The starting design is a 70-residue minibinder that lays two of its helices against the Gp37 protein from Negativicutes, or what may be one domain of it.

Target sequence: MIIPERLINCLKKEIEIAVKDYRLKAENQEDKPVTVYAQHIPDENFDNDSYYPLVIVSLQKVEDAELSEGNGSTATIGLTIGVHGEDELAWMDLLSIMERIRQRVLIFRKLDKRFRLLLLTKWETIEAQPYPFWFGYGTLVYQIAQPNEQMDWDNVKIKMEDTSNE

Starting design: SPSEEEVRERMLRDYEGINPFFLNVALKSVADQAERNGVEFKSVEEFQREVLKLLRILAKVQGFEFRRRN

Structure prediction before any mutation:
Amino acid sequence: MIIPERLINCLKKEIEIAVKDYRLKAENQEDKPVTVYAQHIPDENFDNDSYYPLVIVSLQKVEDAELSEGNGSTATIGLTIGVHGEDELAWMDLLSIMERIRQRVLIFRKLDKRFRLLLLTKWETIEAQPYPFWFGYGTLVYQIAQPNEQMDWDNVKIKMEDTSNE
Amino acid sequence: SPSEEEVRERMLRDYEGINPFFLNVALKSVADQAERNGVEFKSVEEFQREVLKLLRILAKVQGFEFRRRN
Repeated sequence: MIIPERLINCLKKEIEIAVKDYRLKAENQEDKPVTVYAQHIPDENFDNDSYYPLVIVSLQKVEDAELSEGNGSTATIGLTIGVHGEDELAWMDLLSIMERIRQRVLIFRKLDKRFRLLLLTKWETIEAQPYPFWFGYGTLVYQIAQPNEQMDWDNVKIKMEDTSNE
Repeated sequence: SPSEEEVRERMLRDYEGINPFFLNVALKSVADQAERNGVEFKSVEEFQREVLKLLRILAKVQGFEFRRRN
């Protein structure tokens, strides 16, 4: 299992906890639990409103930087939050679900004893919501482990290469 | 008015890279808003234009790209 996949699975579980008891306020909708998907929705029938309310947890990127430069290696996770509702209260459901997730991840920043949330989070909605669908978006950045360079022979080789330009 | 299926078929024919989930969201939203506002589209092109406007917004937010086939 790759490190970003483990992070996504841990985060999925945390988000499920955050939204477990949420009850929809929009009156035209069956009161359904929020479903959290890792990376993509598994069913090919995308017309099915039963996927809502939803959260999709996706890897956006992994970046590796020198540890001396601060954060070392990081994974950026995108969250898509979606609600389906013909009632105007659906936007309140969207915001409430997003806030529950925001609160949880800010309180419990260390996941699986190895992933640390950095305070670079962003939470957004779009003005032109695709009624009767309502979407919000979260960006989370987690510090992840960076392997040590294996150096038992590379330092000798690098030094010889650097002096060859003379 | 043209059907959602006609527009879906045309968009999948004419564009590559479309995310089918968000295409269906855009189609349903545009159709539903047109119905609520008493709007009838005169052509597939007119309906498709409104779907494209919304799909481009969703693509930007969701981080996918699509483009017209040549």

On the binder's second helix, F21, F22 and V25 gather around the target's F135. Further along, binder K28, S29, D32, Q33 and R36 follow the target from P130 to F133. On the third helix, binder L54 meets target P130, V61 meets target I126 and Y137, and Q62 hydrogen-bonds to target T80. All structures and outcomes here are computed predictions, and none has been measured. Each round makes one replacement in the template, the best design so far.

Round 1 tries K28E, which scores below the template. The lysine lies against the target's F133, whereas with glutamate the binder has no reliable pose. Reversing the charge near the target's acidic D47 and D49 may be the cause.

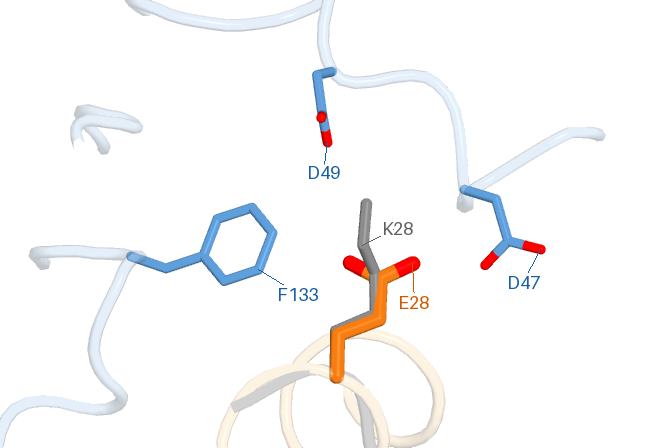
K28E overlaid on the earlier pose near target D47, D49 and F133, with the old side chain gray, the new one orange and target residues blue. Only one of the repeated predictions is pictured each time, with dashes for its possible hydrogen bonds; only those that persist from model to model count as bonds in the text.

In round 2, F21Y scores below the template. The phenylalanine nestles among target I41, F46 and F135, and tyrosine leaves the binder's placement uncertain. A hydroxyl is probably hard to accommodate among these nonpolar groups.

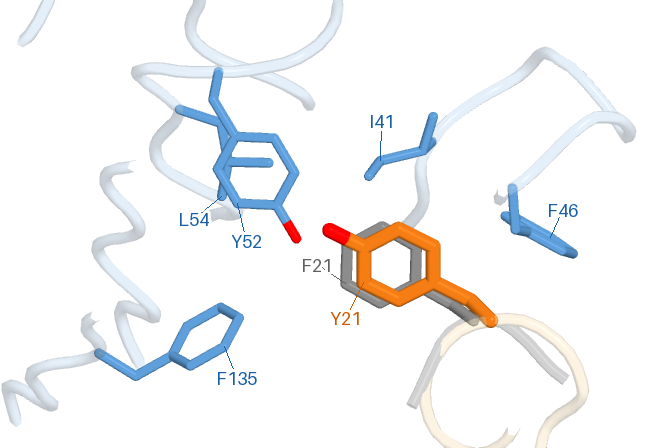
F21Y overlaid on the earlier pose, with target I41, F46, Y52, L54 and F135.

With F22M, round 3 scores below the template. The original ring rests on the target's F135, and no dependable pose emerges with methionine. A flexible chain may be a poor substitute for a flat aromatic face.

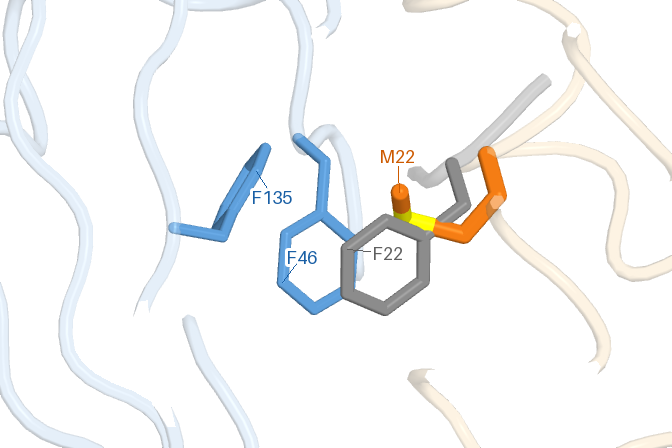
F22M beside target F46 and F135.

Round 4 makes I57V and scores far above the template. Isoleucine only grazes target I126 and A128, while valine, one carbon smaller, settles against I126. Binder S29 also reaches target A128, and binder N24 hydrogen-bonds to target N45. The smaller side chain may let the helices seat more closely. V57 joins the template.

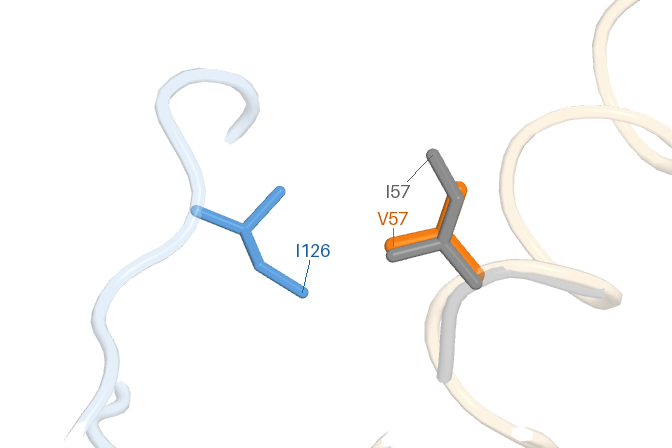
I57V at target I126, with the old binder overlaid on the new pose.

D32Y, in round 5, scores above the template. Aspartate hardly reaches target P130 and Y131, but tyrosine lies against Y131, plausibly because a ring suits this aromatic neighbour better than a short acid. Binder F21, S29 and L54 gain contact with target T80, P130 and A128 respectively, though the N24 hydrogen bond goes. Y32 is carried forward.

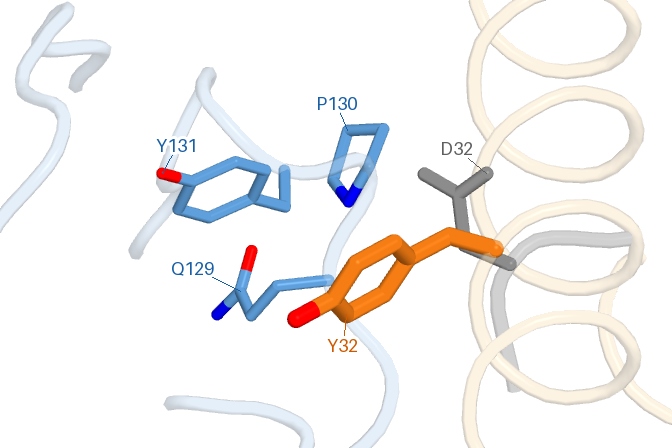
D32Y with target Q129, P130 and Y131.

Round 6 brings S29L, which scores far below the template. Serine fits against target A128, Q129 and P130, and with leucine the model finds no convincing arrangement. There is probably too little room where helix and loop meet.

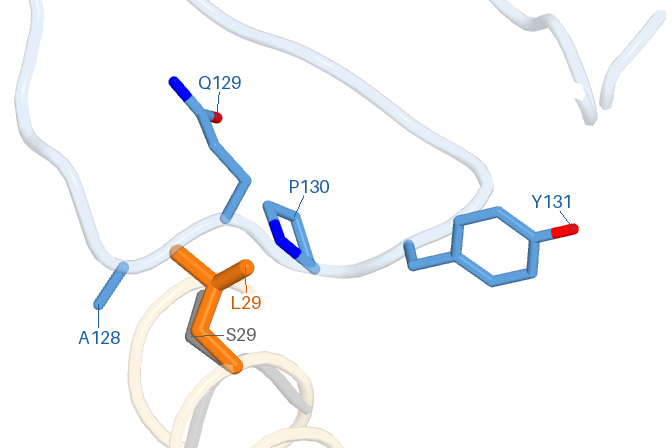
S29L overlaid on the earlier pose, with target A128, Q129, P130 and Y131.

K28L scores below the template in round 7. Lysine now touches target F46 and P130, and leucine does the same, so the contacts do not explain the drop. As with glutamate, losing the positive charge may matter.

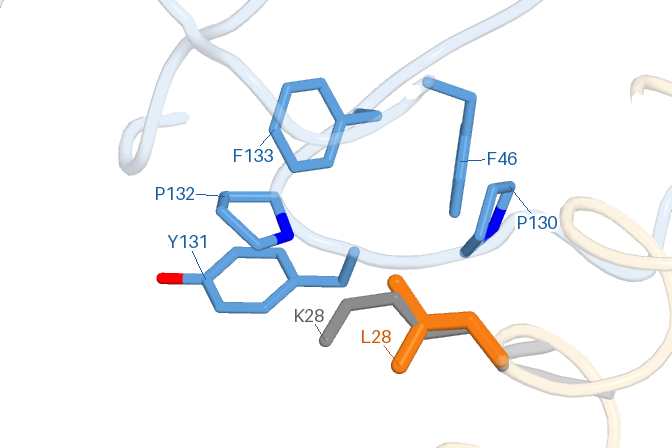
K28L with target F46, P130, Y131, P132 and F133.

In round 8, L58Y scores about level with the template. Both side chains rest on target I126 and Y137. The backbone of binder V61 gains a hydrogen bond to target Q60, while binder F21 leaves target T80. The larger ring seems tolerated without adding anything, and leucine stays.

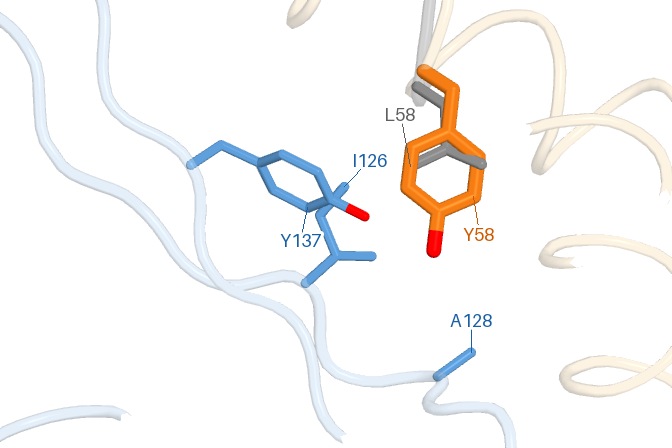
L58Y with target I126, A128 and Y137.

Round 9 tests F21L, and it scores below the template. Phenylalanine spans target I41, F46, I56, T80 and F135, of which leucine keeps only I41. The binder shifts, with its V25 and K28 moving from target F46 to F133. Leucine is hydrophobic but apparently too small to fill this site.

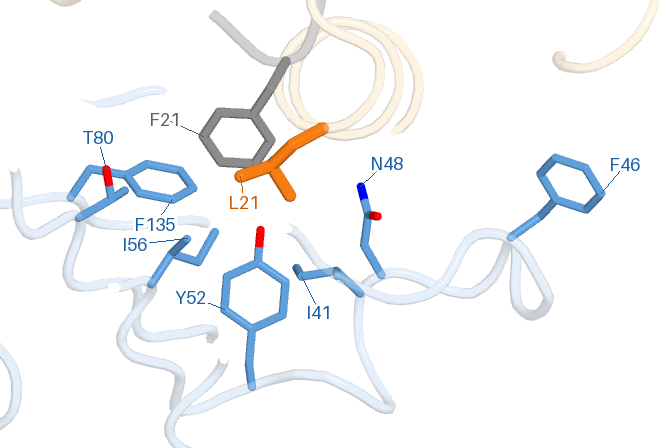
F21L among target I41, F46, N48, Y52, I56, T80 and F135.

For round 10 the replacement is Y32W, which scores far below the template. Tryptophan keeps tyrosine's contact with target Y131, adds P132 and hydrogen-bonds to E86. The pose also moves, separating binder F21, F22 and V25 from target T80, Y137 and F46 respectively, although other contacts form. The larger ring may fit awkwardly, but the contacts give no clear reason for so large a fall.

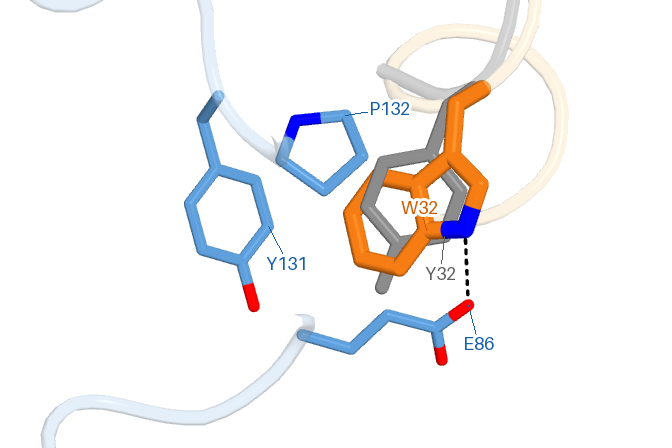
Y32W with target E86, Y131 and P132, the old binder overlaid on the new pose.

Y32F, in round 11, scores roughly even with the template. Phenylalanine lies on target Y131 just as tyrosine does, suggesting that the ring matters more than the hydroxyl in this pose. Tyrosine is retained.

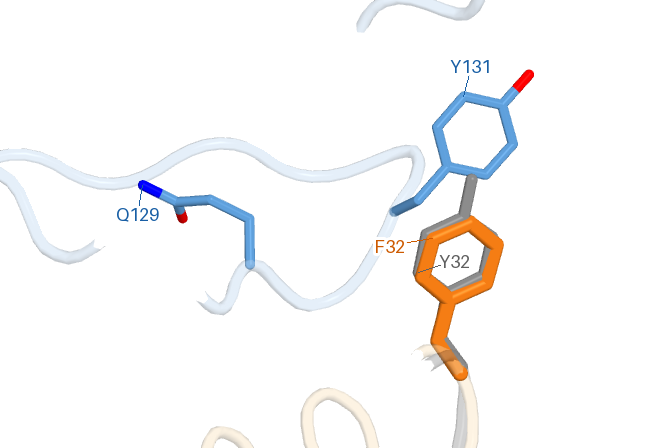
Y32F beside target Q129 and Y131.

Round 12 returns to F21Y, which scores far below the present template. Tyrosine keeps target I41, F46 and I56 and hydrogen-bonds to Y52, but gives up T80 and F135. Binder S29 also loses target Q129. Satisfying the hydroxyl seems to draw the ring away from useful packing.

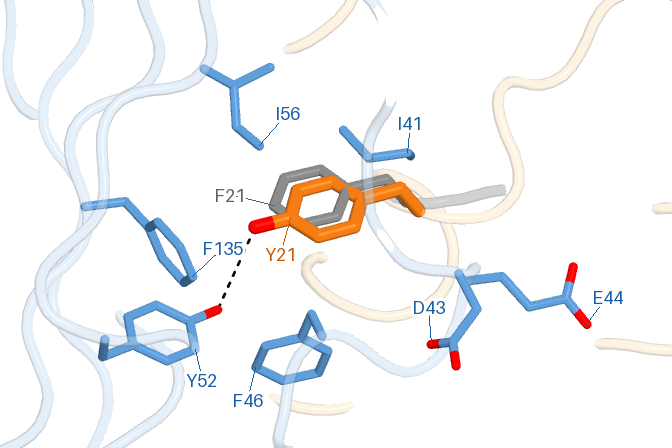
F21Y among target I41, D43, E44, F46, Y52, I56 and F135.

In round 13, S29R scores far below the template. Serine's close fit against target A128 to P130 gives way to an unresolved pose. Arginine is charged and leucine is not, so the likeliest shared problem is size.

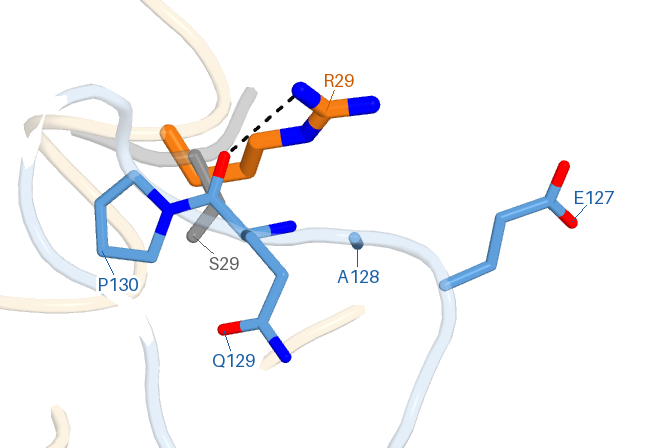
S29R with target E127, A128, Q129 and P130.

With G63K, round 14 scores above the template. Glycine, in the loop after the binder's third helix, merely brushes target Q60. Lysine forms a salt bridge with target E124 and lies along Y137, a natural use of its charged tip and hydrocarbon stem. The pose shifts too: binder F22 trades target Y137 for T80 and F135, binder V25 trades target F46 for F133, and binder F21 leaves target T80. K63 enters the template.

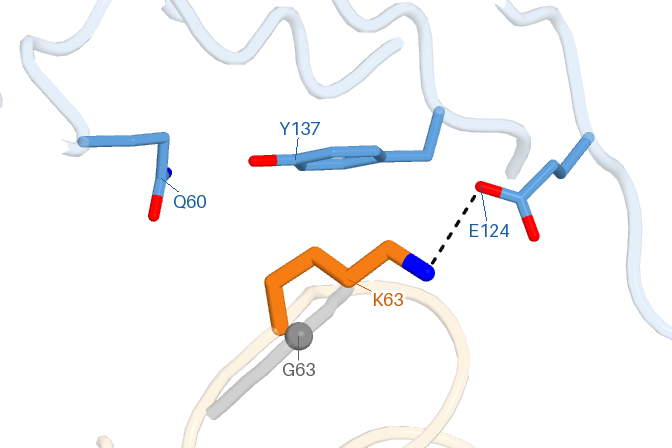
G63K with target Q60, E124 and Y137, the old binder overlaid on the new pose.

Round 15 revisits F22M, and it scores far below the template. Phenylalanine covers target T80 and F135, whereas methionine only skims Y137. Binder Q62 loses its hydrogen bond to the backbone of target G136, and binder K63 comes off target Y137. The ring may therefore help hold these other contacts in place.

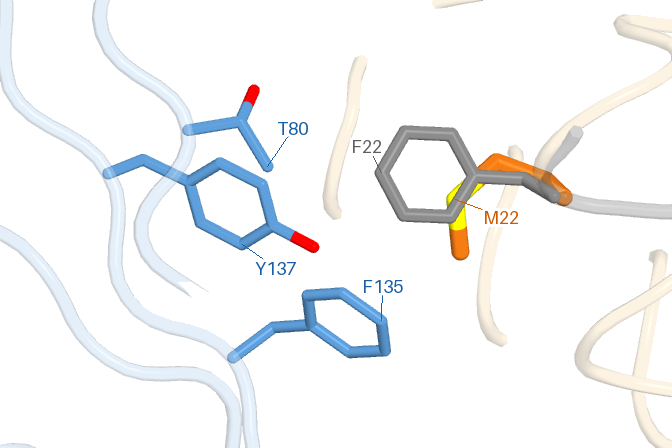
F22M with target T80, F135 and Y137.

N24T scores much the same as the template in round 16. Asparagine has no lasting partner here, while threonine touches target F46. Binder K28 also gains a hydrogen bond to the backbone of target D47 and a salt bridge with D49. These additions bring no clear predicted benefit, and asparagine remains.

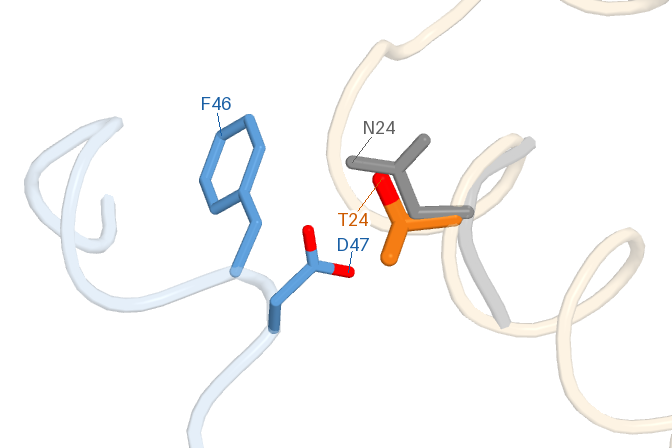
N24T beside target F46 and D47.

In round 17, Y32M scores below the template. In the current pose, tyrosine hydrogen-bonds to target E86 and rests against E86, Y131 and P132. Methionine keeps only P132, and a new salt bridge from binder K28 to target D49 does not compensate. Losing the ring against target Y131 probably accounts for the drop.

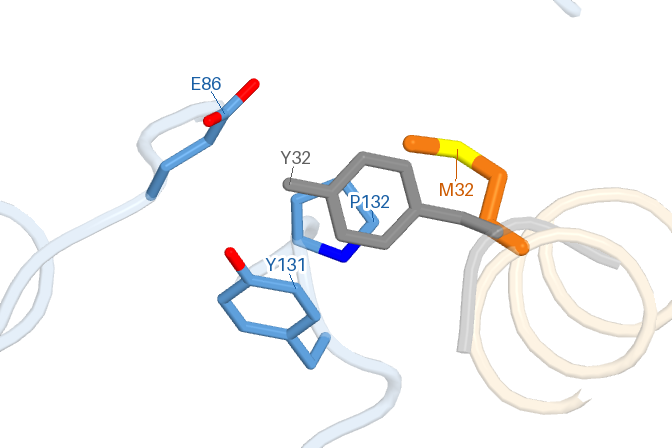
Y32M with target E86, Y131 and P132.

Round 18 tries K28V, which scores far below the template. Lysine lies along target F133, while valine meets F46 and P130 in a shifted pose. Binder P20 and N24 reach target E44, but binder F22 exchanges target T80 and F135 for Y137, and binder V25 loses target F133. Valine lacks lysine's reach and charge and is also less suited to a helix, any of which could contribute.

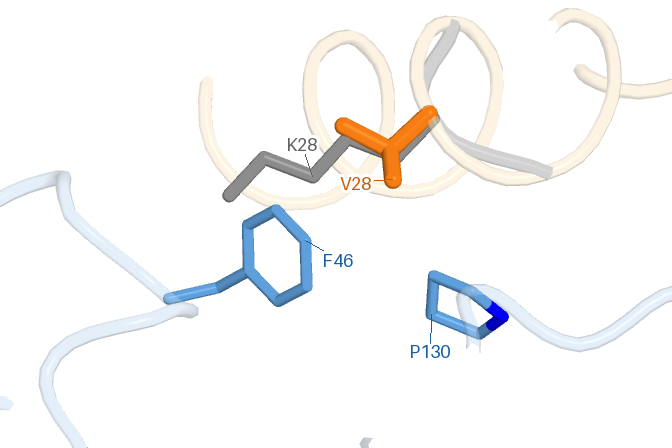
K28V with target F46 and P130, the old binder overlaid on the new pose.

The best design overall carries I57V, D32Y and G63K. It scores far above the starting design, and its interface is predicted with confidence.

Final design: SPSEEEVRERMLRDYEGINPFFLNVALKSVAYQAERNGVEFKSVEEFQREVLKLLRVLAKVQKFEFRRRN

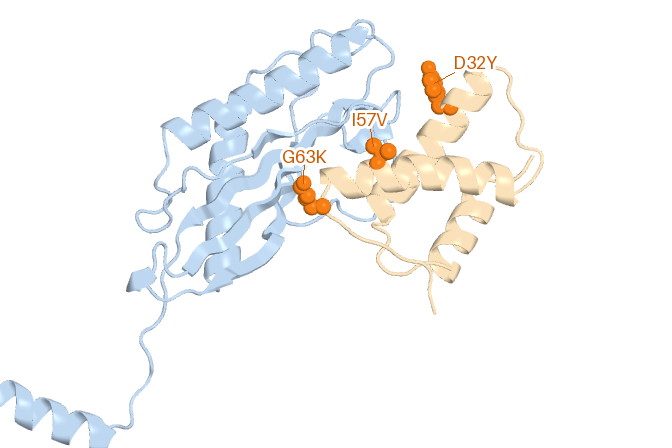
The final complex, with the target pale blue, the binder pale orange and the side chains that differ from the start as orange spheres.

For this target, the predictions favor a nonpolar core built on phenylalanines at binder positions 21 and 22. The first sits among target I41, L54, I56 and F135, and the second covers target T80 and F135, with binder V25 alongside. Tyrosine or leucine at 21 and methionine at 22 are best avoided.

Along the target's P130 to F133 stretch, the models prefer a small residue at binder 29, where serine hydrogen-bonds to the target backbone and leucine and arginine fit poorly. Binder 32 does best with a single aromatic ring against target Y131, rather than aspartate, methionine or tryptophan. At binder 28, lysine is preferred to glutamate, leucine and valine. Binder Q33 and R36 also hydrogen-bond to target Y131, though neither was varied.

On the third helix and the loop beyond, the predictions favor a compact valine at binder 57 against target I126, and a lysine at 63 to pair with target E124. Binder positions 24 and 58 tolerate the replacements tried. Throughout, side chains of suitable size and charge fare better in the predictions than those that simply add contacts.